# Mutating a nanobody against an Acidobacteriota transcriptional regulator

The target is a transcriptional regulator from Acidobacteriota.

Target sequence: MTQRWIEIVIGRLVTDENLRRKFSSNARQTLMELVESGTHLTQAEIAALLAIDTTLWDEAAQHIDLTGIRANQK

Starting nanobody, numbered sequentially along the chain: QVQLVESVGGLVQPGDSLRLSCAASGPGADRYSMAWFRQVPGKEREFVSHIGSEGLAFYADSVEGRFTISRDSAKRTVYLQMNTLAPEDTAAYYCAAHNSDYVRFSRPENYDSWGQGTLVTVSS

This is the structural model for those sequences.
């Protein structure tokens, strides 16, 4: 089953701490690196991701970690 | 396809500023994303900056904080403001365009329109 790339990026921002740290420090650069590595985001999708308050990603990630939703994390 | 015409470059001293422009003409030019590349003889074209049709700007690490890409309100002209120029910025600068929503901006092969190139020389 093929996921849309925007769904993958959103999921990674919540579950991947290293990506989230890079995104929080420089969101524009992080998205550029993703696009350059083959992540197919449109200009509108990039703009939407940049408009979201970065603290929301941290809050979502912490909630998921506390509930144990991320299966098979070490 | 759009046609791209760059401004004249120049010879400047280290620390100087220079502004390049690229005028786009042709059907749908305002919907194209635009980029600047540069090239030193014997090397591949190097990505400098990209601006999307919605105005989002991206920069290569080597120029971020010093260069600014912008676009006029009619989206027919793109500018590259180059500040704090150094000898390593000496190159032929090329304007490029594409109209795809999905593009790796650093790959010259993804651009379907190119300007003629303009020389920027920063003396050593």

All structures and outcomes here are computed predictions, and none has been tested by experiment.

## Trial 1: Gly52Ala/Leu56Asp/Arg104Asn

In the binder's CDR2, Gly52 grazes target Gln43 and Leu56 rests against target Ile46, Ala47 and Leu50. In CDR3, Arg104 hydrogen-bonds to the target backbone at Glu36 and Ser37. Do these mutations disrupt association?

Prediction: Yes, association is disrupted, and the starting design remains the parent. The variant has no reliable placement. A charge facing hydrophobic residues is a plausible cause, though Asp56 is not tested alone.

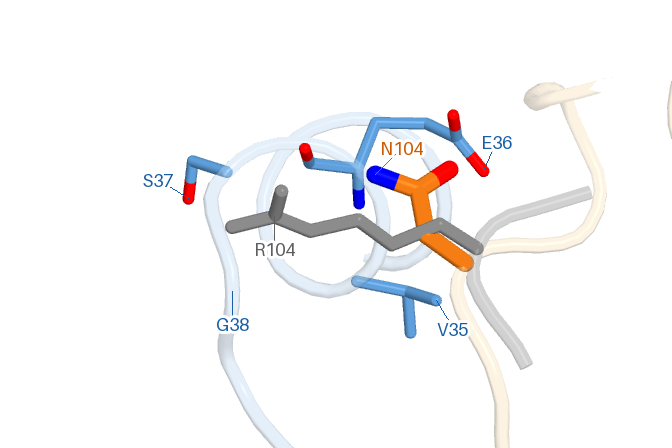
Arg104Asn, overlaid on the parent's pose near target Glu36 and Ser37, with the old side chain gray, the new one orange and target residues blue. Each close-up shows one of several predicted models, with close polar atoms joined by dashes; the text follows the consensus of the predictions, so the two can differ.

## Trial 2: Leu56Ile/Ser106Thr

Binder Leu56 covers target Ile46, Ala47 and Leu50, while CDR3 Ser106 hydrogen-bonds to target Glu36 through backbone and side chain. Would you keep this variant or drop it?

Prediction: Keep it; predicted binding improves, and it becomes the parent. Ile56 contacts Ala47 and Leu50, and Thr106 retains the bonds while adding packing against Glu36. Binder Arg104 loses its bond to target Ser37. Threonine's extra methyl may help, but either mutation could be responsible.

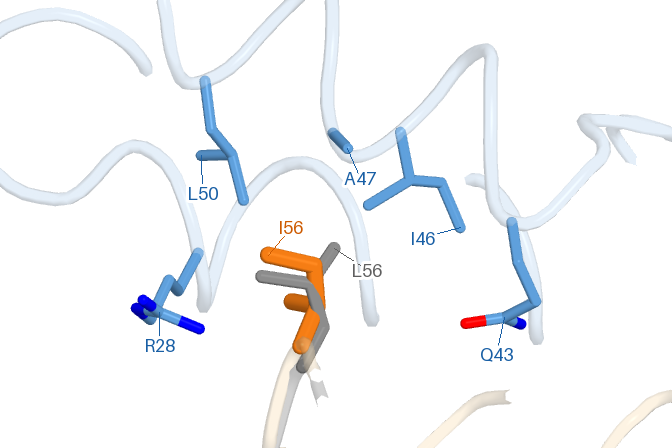
Leu56Ile beside target Ile46, Ala47 and Leu50.

## Trial 3: Gly52Ile/Asp101Ser

Binder Gly52 lightly brushes target Gln43, and CDR3 Asp101 lies against target Thr42. Which binds more tightly, variant or parent?

Prediction: The parent is expected to, so it stays. No dependable complex emerges to explain why. Isoleucine may crowd a spot suited to glycine, or losing the aspartate may matter.

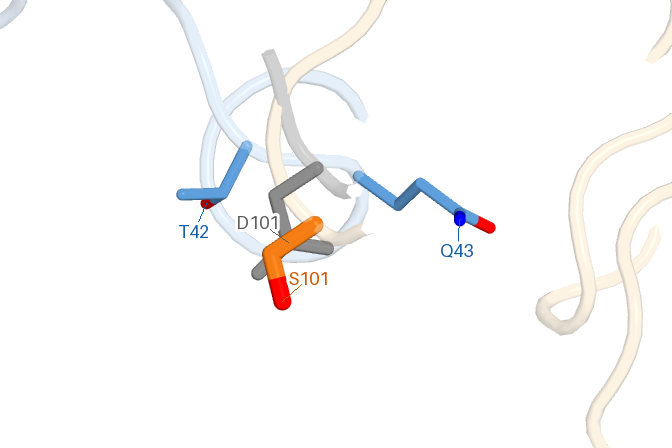
Asp101Ser, overlaid on the parent's pose near target Thr42 and Gln43.

## Trial 4: Phe105Tyr

In the parent's CDR3, Phe105 touches target Met32 and Val35, and its backbone hydrogen-bonds to Glu36. After this mutation, does binding go down?

Prediction: No, modelled binding goes up, and Tyr105 is carried forward. It keeps the Val35 and Glu36 interactions and adds a hydrogen bond to target Gln43. The new hydroxyl probably outweighs the packing lost between this ring and Met32, binder Phe58 and target Ile46, and binder Tyr102 and target Leu41.

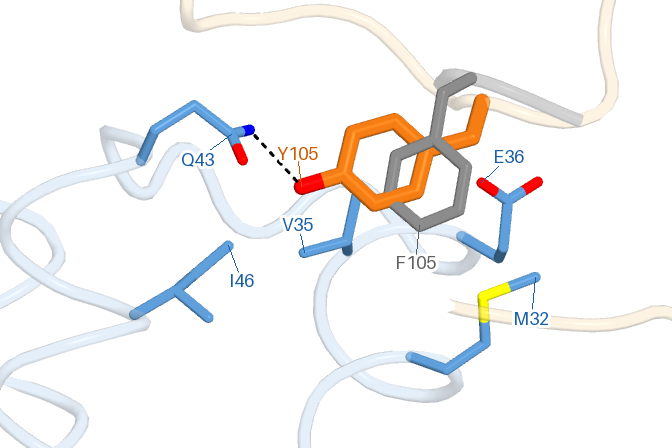
Phe105Tyr among target Met32, Val35, Glu36 and Gln43.

## Trial 5: Met34Phe/Ile56Leu

Binder Met34, in CDR1, has no consistent target contact; Ile56 now touches target Ile46, Ala47 and Leu50. Is this variant a gain, a loss or neutral for binding?

Prediction: A large computed loss, with no trustworthy placement; the parent stays. Leucine fits position 56 in the starting design, so suspicion falls on Phe34, whose bulk may disturb the nanobody's core.

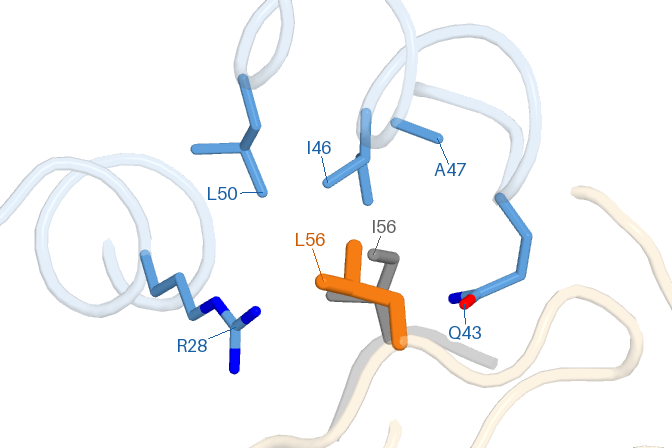
Ile56Leu beside target Ile46, Ala47 and Leu50.

## Trial 6: Tyr102Trp/Tyr105Asp

In CDR3, Tyr102 leans on target His40, while Tyr105 touches target Val35 and hydrogen-bonds to Glu36 and Gln43. Does this pair disrupt association?

Prediction: Yes, predicted association is severely disrupted, and both mutations are dropped. The binding geometry is uncertain. Aspartate probably suits the nonpolar Val35 poorly, and tryptophan may be too bulky.

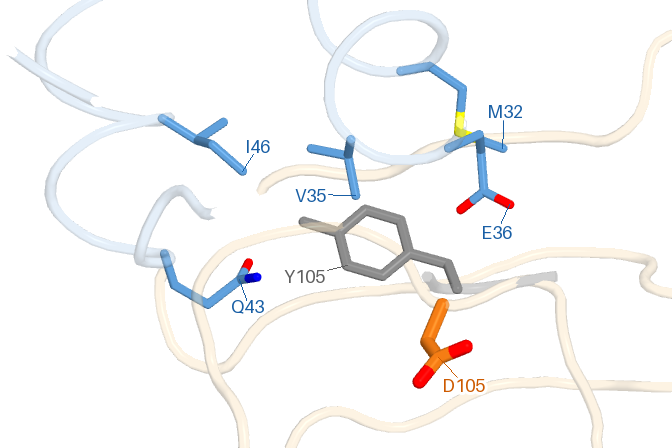
Tyr105Asp, overlaid on the parent's pose near target Val35, Glu36 and Gln43.

## Trial 7: Gly52Gln/Tyr105Asn

Both binder positions meet target Gln43, Gly52 faintly and Tyr105 through a hydrogen bond. Would you keep or drop the variant?

Prediction: Drop it; modelled binding suffers greatly. No clear complex forms in the model. Asparagine may be too polar to replace the ring against target Val35, and glutamine may lack room at position 52.

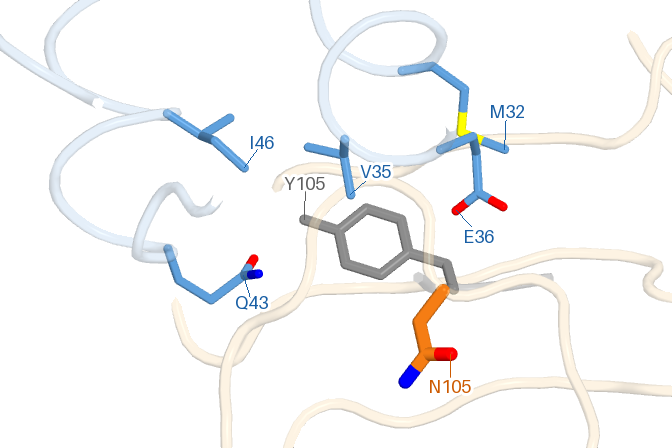
Tyr105Asn, overlaid on the parent's pose near target Val35, Glu36 and Gln43.

## Trial 8: Phe58Met/Tyr105Gly

CDR2 Phe58 lies against target Arg28 and Met32, and binder Tyr105 covers target Val35 nearby. Does the variant or the parent bind more tightly?

Prediction: The parent, by a wide computed margin, so it is retained. The variant cannot be placed reliably. Removing both rings plausibly leaves this helical surface uncovered, and glycine may loosen CDR3.

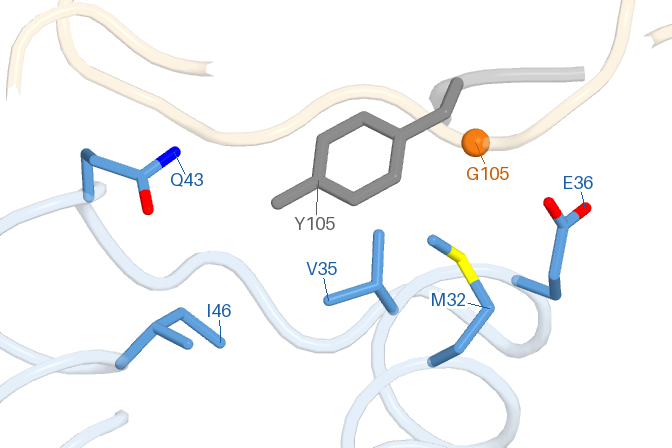
Tyr105Gly near target Met32, Val35 and Gln43.

## Trial 9: Phe58Tyr/Tyr105Ile/Thr106Asn

Binder Phe58 contacts target Arg28 and Met32, Tyr105 reaches target Val35, Glu36 and Gln43, and Thr106 holds Glu36. Does binding fall after these mutations?

Prediction: Yes, it is expected to fall steeply, and the parent stays. Without a credible complex, the cause is unclear. Losing the hydrogen-bonding hydroxyls at 105 and 106 is one possibility.

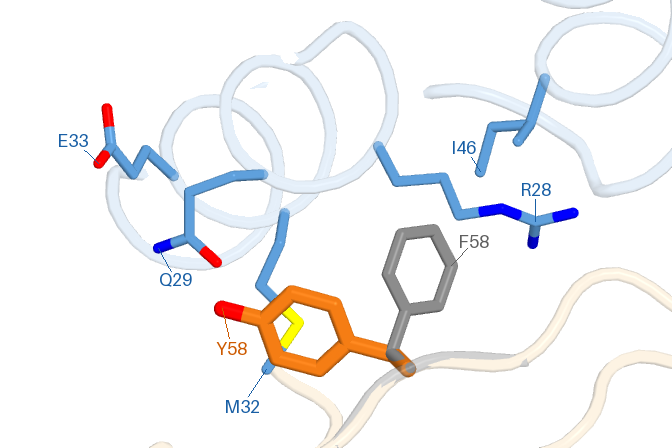
Phe58Tyr, overlaid on the parent's pose near target Arg28 and Met32.

## Trial 10: Val103Phe/Tyr105Ser

CDR3 Val103 only skims target Val35, which binder Tyr105 contacts more fully. Would you label this variant gain, loss or neutral?

Prediction: A large loss in predicted binding, so neither mutation is kept. The variant's placement is unresolved. Serine keeps a hydroxyl but probably lacks the reach to bond with target Gln43, while phenylalanine may crowd the loop.

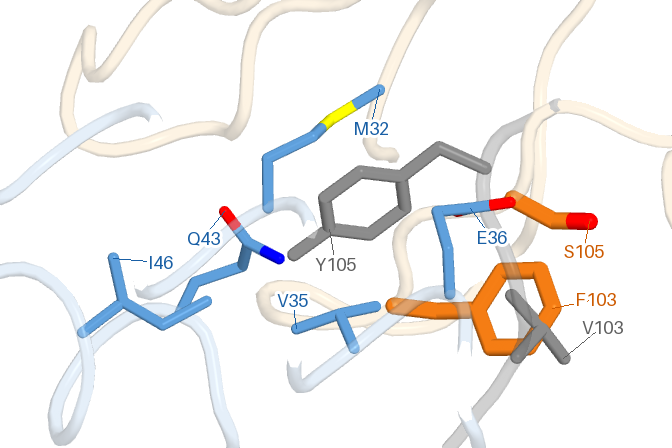
Val103Phe/Tyr105Ser, overlaid on the parent's pose near target Val35, Glu36 and Gln43.

## Trial 11: Ser33Thr/Tyr105Asp

CDR1 Ser33 just reaches target Gln43, to which binder Tyr105 hydrogen-bonds. Do these mutations disrupt association?

Prediction: Yes, modelled association is badly disrupted, and the parent stands. No reliable contacts are available. Asp105 also appears in trial 6, which suggests that charge is unwelcome beside target Val35, although neither trial isolates it.

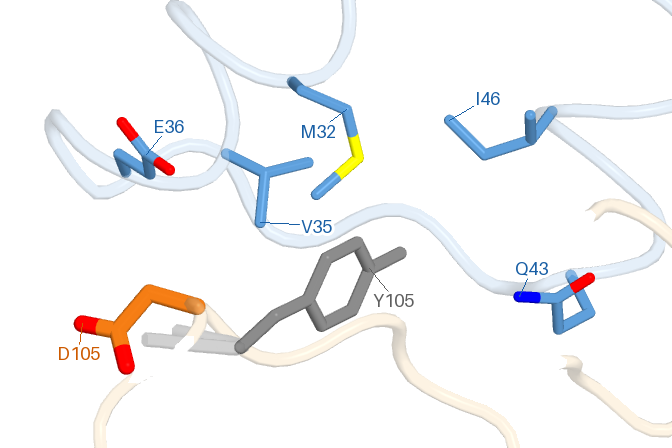
Tyr105Asp near target Met32, Val35, Glu36 and Gln43.

## Trial 12: Tyr102Leu/Tyr105Pro

Binder Tyr102 rests on target His40, and Tyr105 engages target Val35, Glu36 and Gln43. Is this a variant to keep or to drop?

Prediction: Keep it; computed binding improves, making it the parent. Leu102 nestles against target Val35 and Ile46 and forms a backbone-to-backbone hydrogen bond with Leu41. Pro105 gives up tyrosine's hydrogen bonds but touches target Met32 and Val35. Binder Asp101 shifts from target Thr42 to Leu41, and binder Val103 meets target Gly38 and His40.

Position 105 therefore need not be aromatic. Proline may stiffen the loop while leucine fills a hydrophobic patch, though their contributions cannot be separated here.

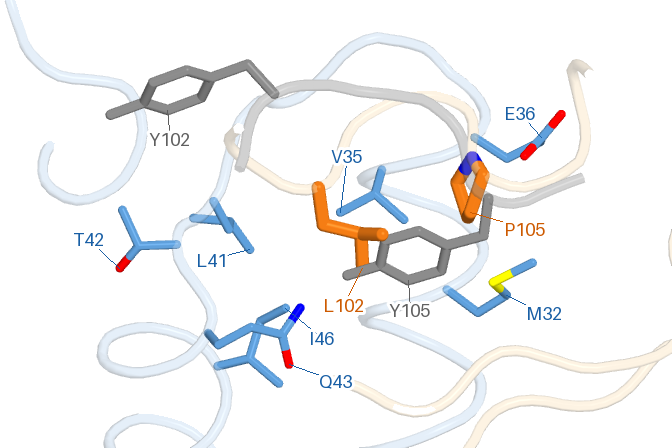
Tyr102Leu/Tyr105Pro among target Met32, Val35, Leu41 and Ile46.

## Trial 13: Gly52Ala/Leu102Val/Pro105Ser

Binder Gly52 grazes target Gln43, Leu102 contacts target Val35, Leu41 and Ile46, and Pro105 covers target Met32 and Val35. Which binds more tightly, parent or variant?

Prediction: The parent is modelled to bind far more tightly and stays. The variant finds no convincing position. The shorter valine and polar serine may both weaken hydrophobic packing, and Ala52 could also contribute.

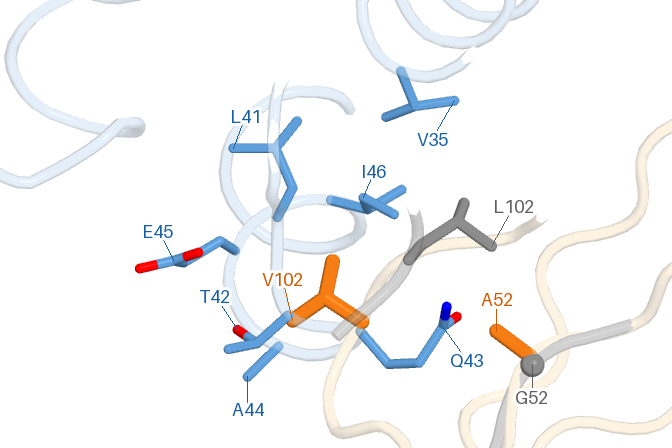
Gly52Ala/Leu102Val, overlaid on the parent's pose near target Val35, Leu41, Gln43 and Ile46.

## Trial 14: Ser33Asn/Ser53Thr/Val103Thr

CDR1 Ser33 and CDR2 Ser53 make only glancing contact with target Gln43; binder Val103 sits against target Gly38 and His40. Does binding go down with these mutations?

Prediction: No, predicted binding rises, and this variant becomes the parent. Asn33 settles against Gln43, while Thr53 remains peripheral. Thr103 keeps the His40 contact and hydrogen-bonds to the backbone of target Thr39. Adding a hydroxyl within valine's shape plausibly suits this target loop, but no mutation earns the credit alone.

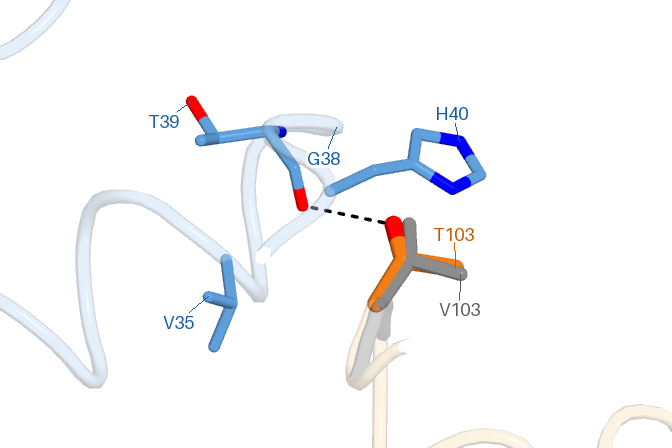
Val103Thr beside target Gly38, Thr39 and His40.

## Trial 15: Asp101His

Binder Asp101 lies against target Leu41. Is histidine here a gain, a loss or neutral?

Prediction: A large loss in modelled binding, so Asp101 stays. His101 makes no lasting contact with the target. The small, acidic aspartate may also help shape CDR3 in a way the larger ring cannot.

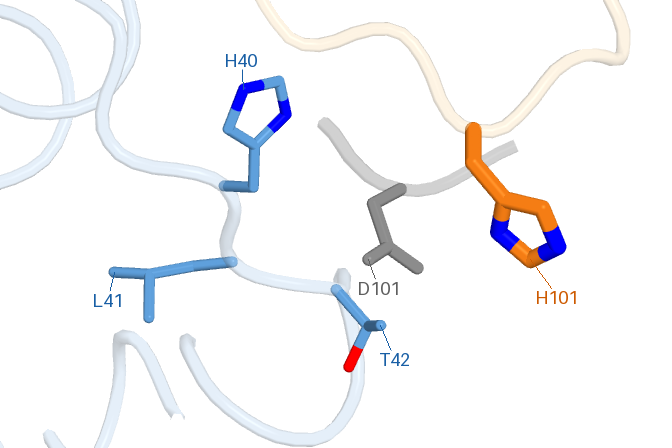
Asp101His near target His40, Leu41 and Thr42.

## Trial 16: Phe58Glu

Binder Phe58 spans target Arg28 and Met32. Does glutamate here disrupt association?

Prediction: Yes, computed association is strongly disrupted, and Phe58 is retained. The model offers no dependable complex. Glutamate could in principle pair with arginine, but that apparently cannot replace a flat ring against the arginine and methionine side chains.

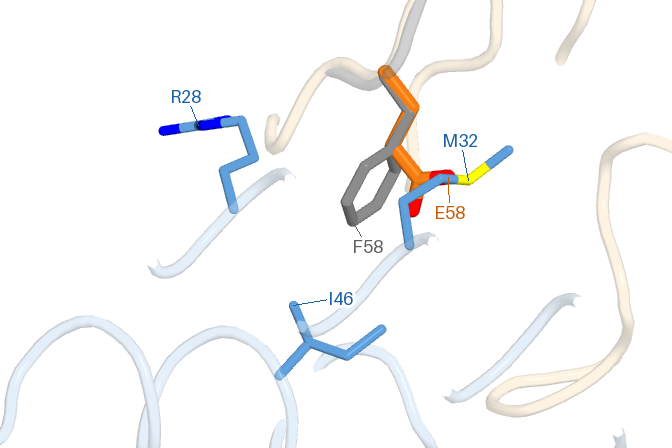
Phe58Glu, overlaid on the parent's pose near target Arg28, Met32 and Ile46.

## Trial 17: Asn33Phe/Leu102Tyr

Binder Asn33 touches target Gln43, while Leu102 contacts target Val35 and Ile46 and bonds to the Leu41 backbone. Would you keep this pair or drop it?

Prediction: Drop it; predicted binding suffers heavily. Phe33 still meets Gln43, but Tyr102 trades leucine's interactions for target His40 and Thr42. Other losses include the bond from binder Ala57 to target Arg28. New hydrogen bonds from binder Asp61 and Glu64 to target Gln29 and Asn26, respectively, seem not to compensate.

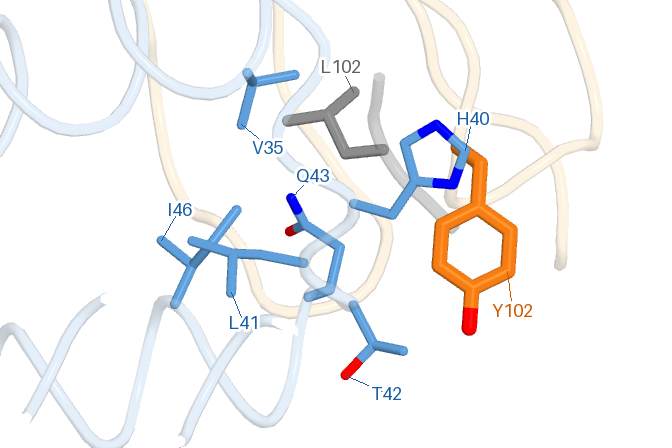
Leu102Tyr among target Val35, His40, Thr42 and Ile46.

## Trial 18: Phe58Met/Leu102Tyr

Binder Phe58 rests on target Arg28 and Met32, and Leu102 on target Val35 and Ile46. Which is the tighter binder, variant or parent?

Prediction: The parent, by a large predicted margin, so it stays. Met58 touches Met32 and Ile46 but leaves Arg28. Tyr102 lies along target His40, Leu41 and Thr42 without the backbone bond, and binder Thr103 loses its bond to target Thr39. Together with trial 17, this suggests that tyrosine cannot occupy leucine's site.

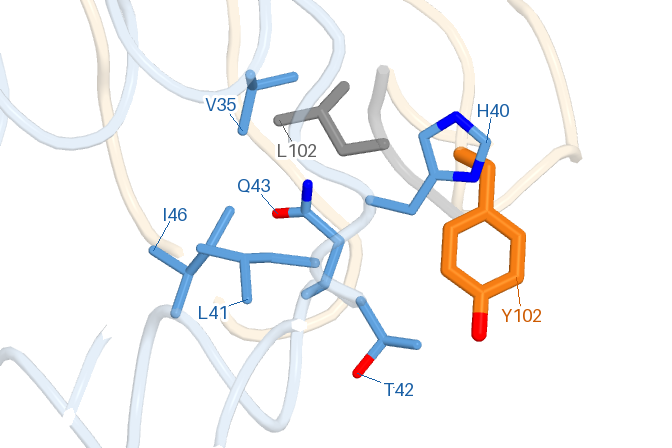
Leu102Tyr near target His40, Leu41 and Thr42.

## Trial 19: Asn33Pro

CDR1 Asn33 sits against target Gln43. Does binding decline with proline here?

Prediction: Yes, it is expected to decline sharply, and Asn33 remains. The variant cannot be positioned with confidence. Proline restricts the backbone and removes its amide hydrogen, which may distort CDR1.

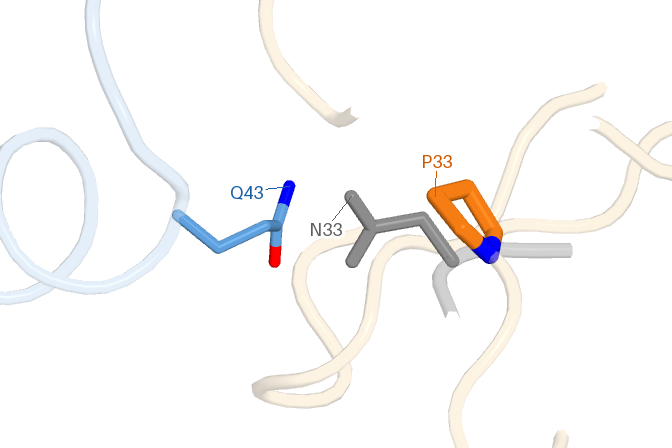
Asn33Pro beside target Gln43.

## Final design: Ser33Asn/Ser53Thr/Leu56Ile/Tyr102Leu/Val103Thr/Phe105Pro/Ser106Thr

The best design comes from trial 14. It is predicted to bind far better than the starting nanobody, and its interface is modelled with confidence.

Final sequence: QVQLVESVGGLVQPGDSLRLSCAASGPGADRYNMAWFRQVPGKEREFVSHIGTEGIAFYADSVEGRFTISRDSAKRTVYLQMNTLAPEDTAAYYCAAHNSDLTRPTRPENYDSWGQGTLVTVSS

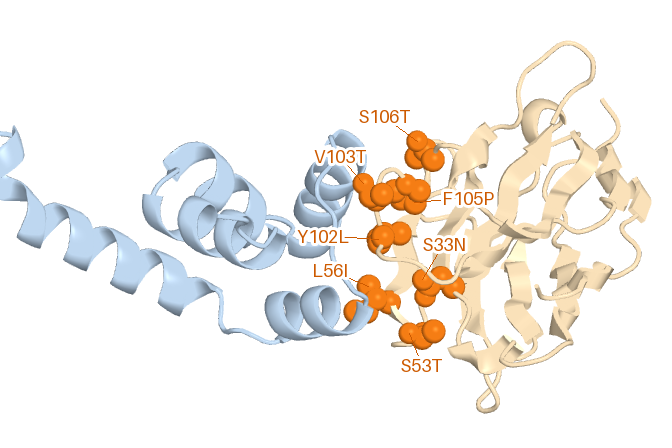
The whole final complex, with the target pale blue, the binder pale orange and side chains that differ from the start as orange spheres.

## What this target wants from a binder

The predictions favor nonpolar cover for the target's helices. Binder Leu102 meets target Val35 and Ile46, Pro105 meets target Met32 and Val35, and Ile56 meets target Ile46, Ala47 and Leu50. The aromatic Phe58 covers target Arg28 and Met32, joined at Met32 by framework Phe47.

Around this patch, they favor hydrogen bonds. Binder Thr106 holds target Glu36, and the binder's Ala57 backbone holds target Arg28. In CDR3, the Leu102 backbone, Thr103 and Arg104 bond to the target backbone between Val35 and Leu41. Small polar side chains suit binder positions 33 and 101, with asparagine against target Gln43 and aspartate against target Leu41.

The clearest mutations to avoid are Phe58Glu, Asp101His and Asn33Pro, each strongly disfavored on its own. Evidence from combined mutations also argues against aspartate at 56, replacing Gly52, restoring tyrosine at 102, and glycine or small polar residues at 105. Hydrophobicity alone is no guarantee, since the variants carrying Ile105 or Val102 are also predicted to fare poorly.